A tryptophan sits on a strand of our target, a TFIIB-type zinc ribbon-containing protein from the Bacteroidota/Chlorobiota group, offering its broad aromatic ring to a nanobody binder.

Target sequence: MNECKTERNDPYTNNKGTMKRFKDKGELLSHFYDYRIVACPKCSKPVDLQDLKVTCIHCGFNKEFKPVDSWYSLHPITVEIEDFLKISCCGHTLWAMNLEHLDFLERYVESDLRERAPNINKSLASRLPKWIKSKKNRSEILKGISRLRLRLNENNYKSKNTPS

Starting nanobody: QVQLQESGGGLVQPGGSLRLSCTASESLDDFQVVGWYRQISGKERELVARIHIWLGIIDYSDSVKGRFTITRDNTKNTVYLQMNSLKRGDTAVYYCNAYKLGPEGTQEIWGQGTQVTVSS

The two are predicted to dock like this:
Amino acid sequence: MNECKTERNDPYTNNKGTMKRFKDKGELLSHFYDYRIVACPKCSKPVDLQDLKVTCIHCGFNKEFKPVDSWYSLHPITVEIEDFLKISCCGHTLWAMNLEHLDFLERYVESDLRERAPNINKSLASRLPKWIKSKKNRSEILKGISRLRLRLNENNYKSKNTPS
Amino acid sequence: QVQLQESGGGLVQPGGSLRLSCTASESLDDFQVVGWYRQISGKERELVARIHIWLGIIDYSDSVKGRFTITRDNTKNTVYLQMNSLKRGDTAVYYCNAYKLGPEGTQEIWGQGTQVTVSS
């Protein structure tokens, strides 16, 4: 049994002797559509857009969005209100809709072995951009994800589903 | 500077088909949404079809559902609109529209438009 090891100067190491796996279970975007974390249009702090409503707990901004033609509301309404979880990464923009989507991205990127189920071409994992799938970008993407989590904490983000 | 180039418009008989192409000057992976709008003479631009590039979600307007199909080819940075069973009411200028995702904001980009004329 080896003595205790400290992983200095490498913030990104796998568990010793354990290979991390990602198995594509066919997750769809609809599995993450409960809410979006958006930048409040008035104060820019992170707030939930849920049931087509934003009520900013930081500054009192309140808006109800009208339903759009599509069931996803991704087009013009998305331009009117920006997602909060965005950061420059790998010459691209790393983006997540909410915490569950961010957790999904982290699990995918962390894994050493990425299994693809046959005939799941519509899954979220199968549709990820090539630069996200590239293992050469793993370290920078994980730093980006960590920085997005830090931004939520620094901006006092409170999820409506958090029990505290 | 990001650019969108449309092609494939033209004159076609009712019941005919056309395929429009929209080629981006950058990788499609850098866009959030790409789609097609049209402007019928004397009317405002209206949505025809759009696709969320990263998530693969596709929307069609009711007037074209079942007749038009939007697809993409990431190797050519191109989004296609296959238009079948064309009607005289489909005569319009068709515009490619895209939203480029950026860390400080989303940028909306329009193509120059391509004329589709359905006439006997």
């Amino acid at each position: 049994m080896n003595e205790c090891k400290t992983e200095r100067n490498d913030p990104y190491t796998n568990n010793k002797g354990t290979m991390k796996r990602f198995k594509d279970k066919g997750e769809l975007l609809s599995h993450f559509y409960d809410y979006r974390i958006v930048a409040c249009p008035k104060c820019s702090k992170p707030v939930d857009l849920q049931d087509l409503k934003v009520t900013c707990i930081h500054c009192g901004f309140n808006k109800e969005f009208k339903p759009v033609d599509s069931w996803y509301s991704l087009h013009p309404i998305t331009v009117e209100i920006e997602d909060f979880l965005k950061i420059s990464c790998c010459g691209h923009t790393l983006w997540a809709m909410n915490l569950e989507h961010l957790d999904f991205l982290e699990r995918y990127v962390e894994s050493d072995l990425r299994e693809r189920a046959p005939n799941i071409n519509k899954s979220l994992a199968s549709r990820l951009p090539k630069w996200i799938k590239s293992k050469k970008n793993r370290s920078e993407i994980l730093k980006g994800i960590s920085r997005l989590r830090l931004r939520l904490n620094e901006n006092n983000y409170k999820s409506k589903n958090t029990p505290s | 500077q990001v650019q969108l180039q449309e092609s494939g418009g033209g004159l076609v008989q009712p019941g005919g088909s056309l395929r429009l192409s929209c080629t981006a000057s950058e990788s499609l992976d850098d866009f959030q949404v790409v789609g097609w709008y049209r402007q019928i003479s004397g009317k405002e631009r209206e949505l025809v079809a759009r696709i969320h590039i990263w998530l693969g979600i596709i929307d069609y307007s009711d007037s074209v559902k079942g007749r038009f199909t939007i697809t993409r080819d990431n190797t050519k940075n191109t989004v296609y609109l296959q238009m079948n069973s064309l009607k005289r009411g489909d005569t319009a200028v068709y515009y490619c529209n895209a939203y480029k995702l950026g860390p400080e904001g989303t940028q909306e980009i329009w193509g120059q438009g391509t004329q589709v004329t359905v006439s006997s």

That tryptophan is the target's W95, and the nanobody initially meets it with H52, W54 and L55 from its CDR2 loop and L101 from CDR3. Numbering runs sequentially along each chain, without an antibody scheme. All structures and affinity changes here come from a model's predictions, not from measurements. Each mutant is built on the baseline, the best design so far, and compared with it.

## G56P + P103V

What happens when CDR2 gains a proline and CDR3 loses one? Predicted affinity increases, and this mutant becomes the baseline. G56 only grazes the target's R127, whereas P56 rests against its K122, S123 and L124. V103 keeps the contact with target I87 and adds S88, although the binder's Y99 leaves target V79. Proline may supply both surface and loop rigidity, but either mutation could be responsible.

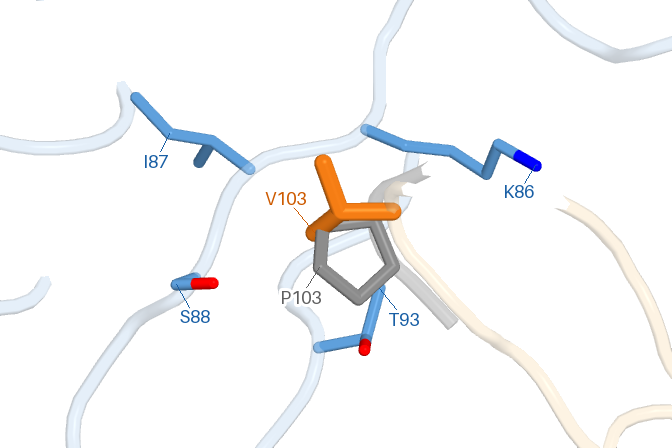
P103V beside target K86, I87, S88 and T93, with the old side chain gray, the new one orange and target residues blue. Here and below, any dashes link polar atoms that lie close in one sampled model; only those that persist from model to model count as bonds in the text.

## L55F + Y99R

How do phenylalanine in CDR2 and arginine in CDR3 fare? They are expected to reduce affinity, so the baseline stays. F55 retains leucine's contacts with target L29 and W95 and adds I77, M97 and H101, while position 99 trades target T78 for E80. However, the pose shifts, separating W54 from target L94 and P56 from target L124. Those losses may outweigh the gains, which include a salt bridge from the binder's R50 to target E80.

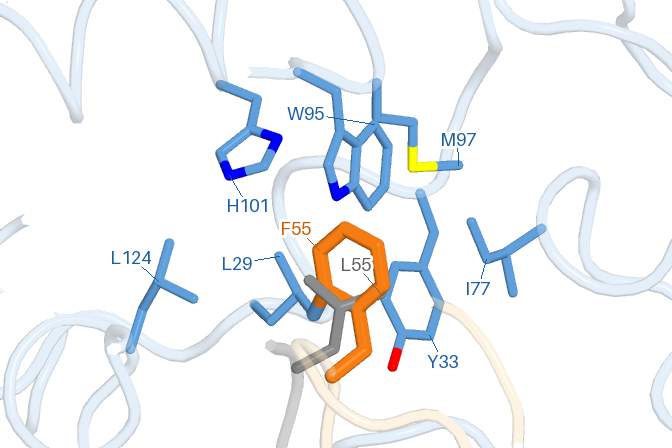
L55F among target residues including L29, I77, W95, M97 and H101.

## I53M + P56L

Does CDR2 suit a methionine and a leucine here? Predicted affinity decreases. M53 loses isoleucine's faint touch on target R127. L56 leans on that arginine instead of proline's partners, target K122, S123 and L124, and giving up that patch may be the cost.

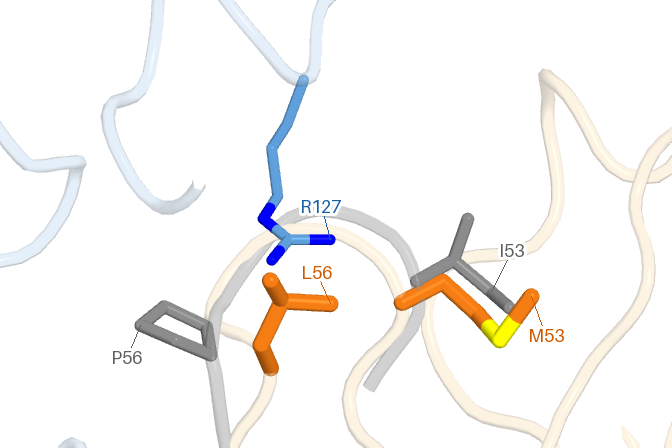
I53M + P56L near target R127, with the old binder laid onto the new pose.

## Q32Y + W54M

What if CDR1 gains an aromatic ring while CDR2 gives one up? Predicted affinity decreases sharply. In the baseline, Q32 hydrogen-bonds to target D83, and W54 nestles among target L94, W95, P129, W131 and I132. The mutant cannot be placed reliably, so its contacts are unknown, but a slender methionine probably cannot cover what tryptophan does.

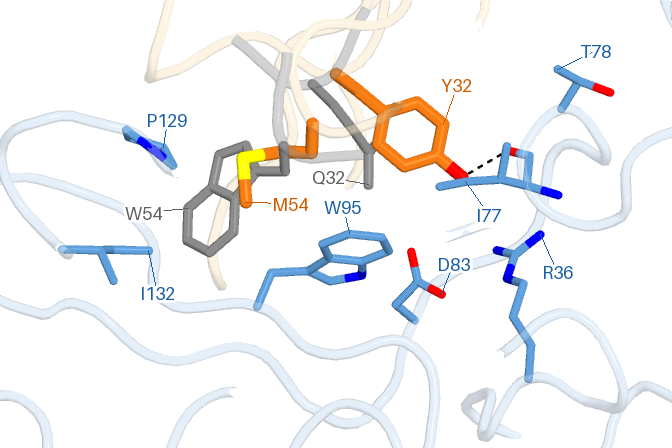
Q32Y + W54M with target residues including D83, W95, P129 and I132.

## D30N + G105I

What comes of neutralizing a CDR1 aspartate and enlarging a CDR3 glycine? The pair is expected to reduce affinity greatly. D30 hydrogen-bonds to target H92, and G105 skims target E82 and K86. With no dependable pose for the mutant, an altered hydrogen bond and a crowded loop are only possibilities.

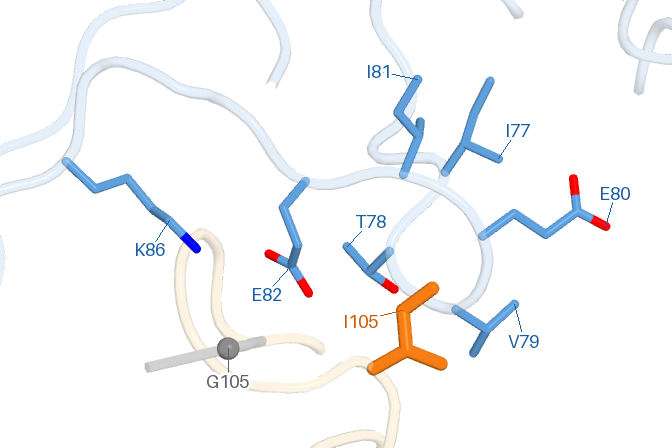
G105I laid onto the baseline pose, near target residues including V79, E82 and K86.

## Q32E + V103I

How much do an amide-to-acid swap in CDR1 and one extra carbon in CDR3 matter? Predicted affinity falls steeply. V103 lies against target I87 and S88, and Q32's hydrogen-bond partner is the acidic target D83. Glutamate would replace a donor with a like charge, a plausible problem, though the mutant's placement is too uncertain to confirm it.

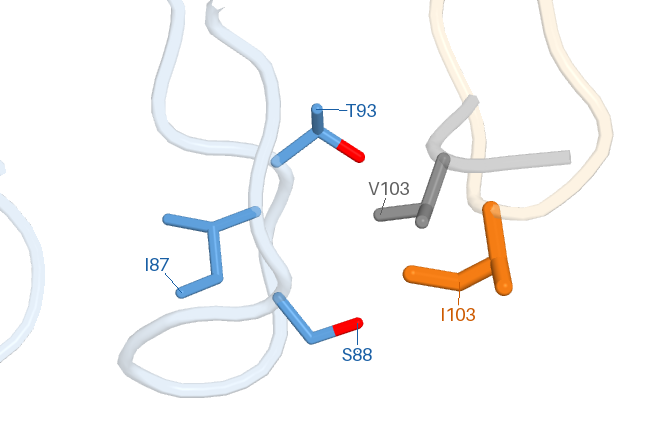
V103I laid onto the baseline pose beside target I87, S88 and T93.

## H52L + G102R

What about leucine in CDR2 with arginine in CDR3? This combination is expected to enhance affinity, and both mutations carry forward. H52 only brushes target R127, and L52 has no consistent partner in this model. R102 keeps glycine's hydrogen bond to target K86, which uses the binder's backbone. These contacts do not explain the gain.

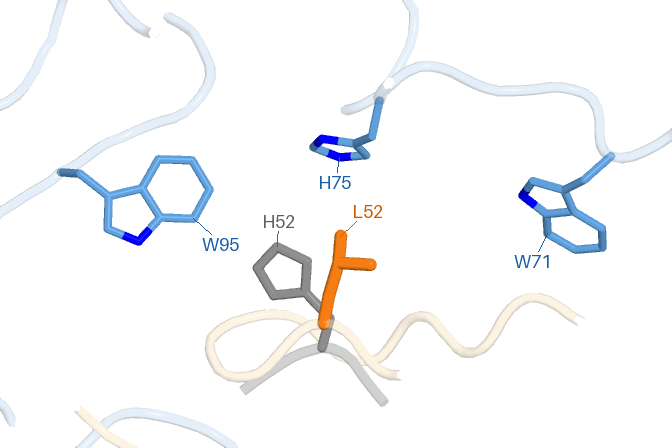
H52L with target W71, H75 and W95.

## D29S + I57M

Can serine in CDR1 and methionine in CDR2 stand in for aspartate and isoleucine? Predicted affinity decreases substantially. S29 still touches target P129, while position 57 moves from target Y33 to L74. Losing the charge or the isoleucine's fit against an aromatic ring may matter, but the visible changes are modest for such a drop.

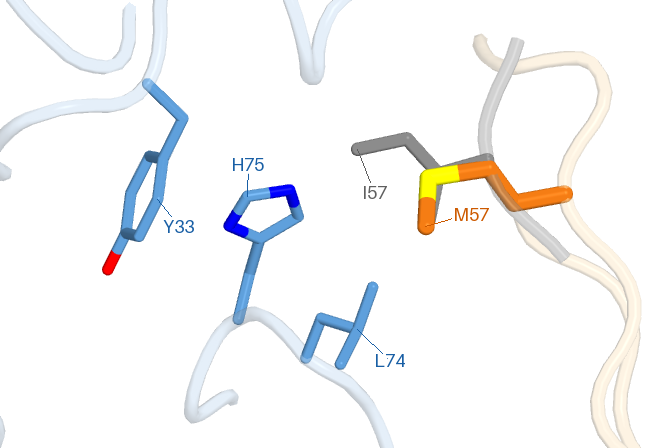
I57M near target Y33, L74 and H75.

## D29Y + T106S

What follows from a larger residue in CDR1 and a smaller one in CDR3? A large decrease in predicted affinity. D29 sits against target P129, and T106 hydrogen-bonds to target E82 through both backbone and side chain. Serine keeps a hydroxyl, which casts some suspicion on the bulky tyrosine, but there is no trustworthy pose to check.

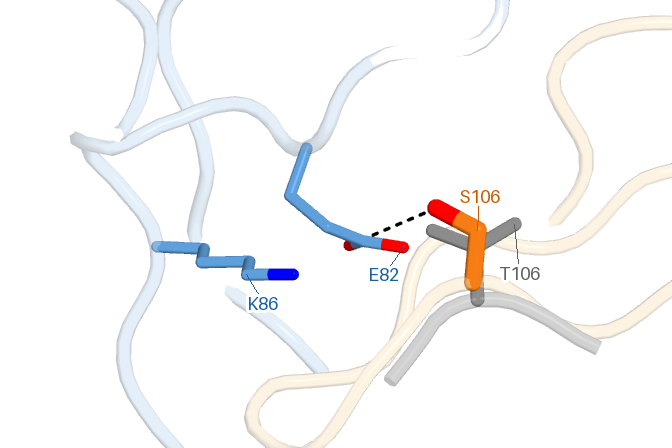
T106S beside target E82 and K86.

## I53L + P56T

How does CDR2 respond to leucine and threonine? The mutant is expected to reduce affinity markedly. Baseline P56 now touches target L29, S123, L124 and R127, of which T56 keeps only R127, and L53 finds no lasting contact. The pose shifts, and the binder's W54 loses target W131. Proline may be holding the loop in shape, although both mutants that remove it also change I53.

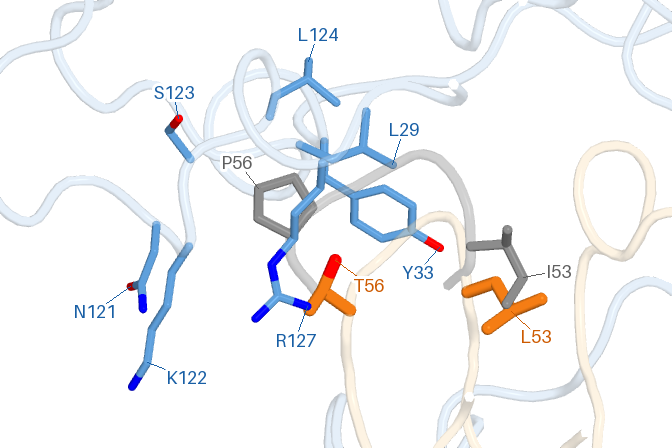
I53L + P56T with target residues including L29, S123, L124 and R127.

## L55E + V103H

Is there room for more polar side chains in CDR2 and CDR3? Predicted affinity drops far below the baseline, and the model settles on no clear pose. L55 lies against target Y33 and W95, and V103 against target I87 and S88. Burying glutamate's charge beside those aromatic rings would probably be costly, though histidine may contribute too.

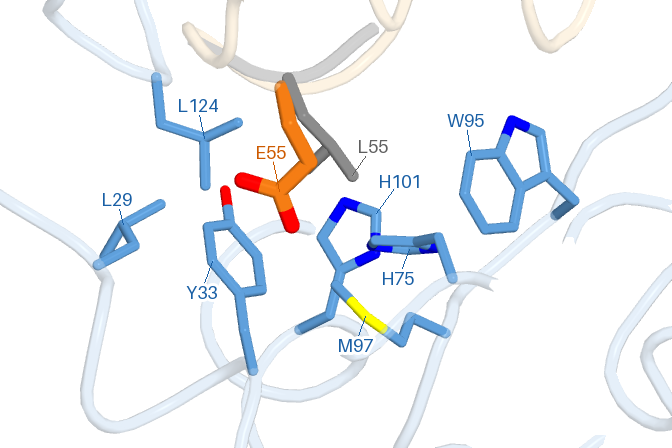
L55E laid onto the baseline pose among target residues including L29, Y33 and W95.

## D30K + R50S

What if one charge is reversed in CDR1 and another removed in CDR2? These mutations are expected to reduce affinity severely. Both replace hydrogen-bonding residues: D30 pairs with target H92, and R50 with target S73. The mutant's contacts are unresolved, but lysine cannot accept a bond as aspartate does, and serine lacks arginine's reach.

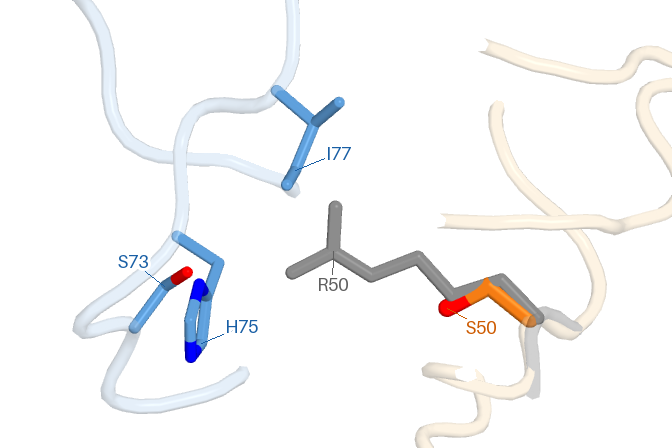
R50S laid onto the baseline pose near target S73, H75 and I77.

## W54V + I58V

What do two valines do in CDR2? Predicted affinity decreases dramatically. V54 touches only target L29, abandoning tryptophan's whole hydrophobic cluster, and the shifted binder loses the bond from Q32 to target D83. Position 58 has no regular target contact before or after, making W54V the likelier cause.

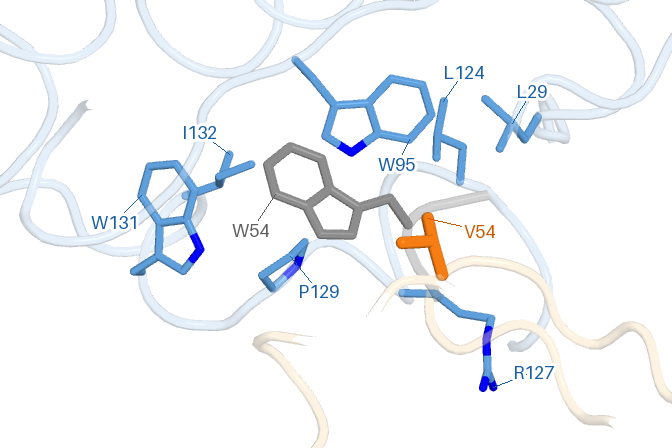
W54V with target residues including L29, W95, P129, W131 and I132.

## V103P + G105K

How does CDR3 take to its original proline plus a lysine? Predicted affinity increases, giving a new baseline. P103 keeps target S88 but loses I87, while K105, like glycine, hardly reaches target E82 and K86. The binder's T106 gains a hydrogen bond to target K86, so the benefit may come indirectly through loop shape. The reversal also suggests that valine was not essential to the earlier gain.

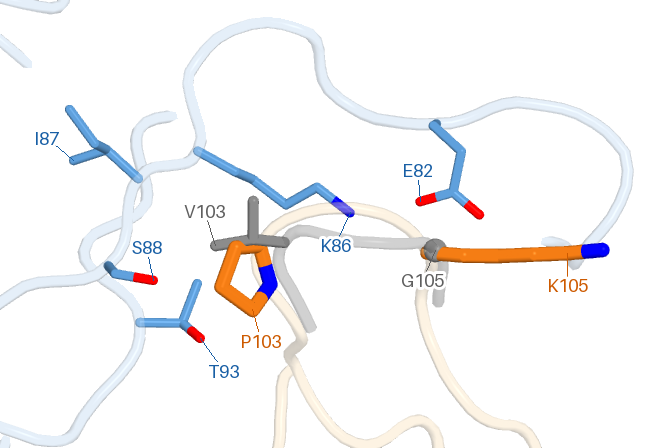
V103P + G105K beside target E82, K86, I87, S88 and T93.

## W54S + E108F

What results from removing a ring in CDR2 and adding one in CDR3? Predicted affinity decreases heavily, and the mutant has no reliable pose. E108 rests on target V79, so its replacement may matter, but tiny serine seems especially unlikely to fill W54's place against target W95 and its neighbors.

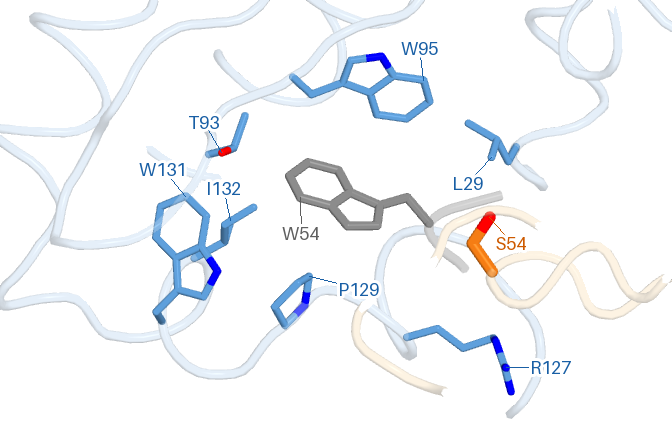
W54S with target residues including W95, P129, W131 and I132.

## The resulting design

The best design overall is the V103P + G105K mutant, with predicted affinity far above the start. Because position 103 returns to proline, its net mutations are H52L + G56P + G102R + G105K.

Final nanobody: QVQLQESGGGLVQPGGSLRLSCTASESLDDFQVVGWYRQISGKERELVARILIWLPIIDYSDSVKGRFTITRDNTKNTVYLQMNSLKRGDTAVYYCNAYKLRPEKTQEIWGQGTQVTVSS

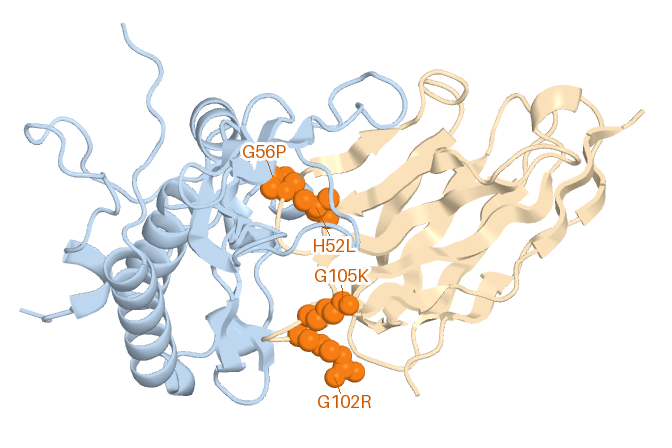
The final complex, with the target pale blue, the binder pale orange and side chains that differ from the start as orange spheres.

## What this target wants

The predictions favor a hydrophobic CDR2. Tryptophan at 54 spans target L94, W95, P129, W131 and I132. Leucine at 55 and isoleucine at 57 meet target Y33, proline at 56 fits against target L29, L124 and R127, and leucine at 52 reaches target I77 in the final model.

Around that core, they favor keeping the hydrogen bonds: D29 to the backbone of target K130, D30 to target H92, Q32 to target D83, R50 to target S73, and T106 to target E82 and K86. CDR3 also lays Y99 along target I77 to V79, sets L101 against target T93 and W95, and bonds to target K86 through the backbone of R102.

The predictions disfavor mutants that shrink W54, replace P56, put an acid at 32 or 55, or remove the aspartates at 29 and 30. Since every mutant carries two mutations, these single-position lessons remain inferences. Taken together, they favor preserving the core and its polar rim over adding contacts that displace them.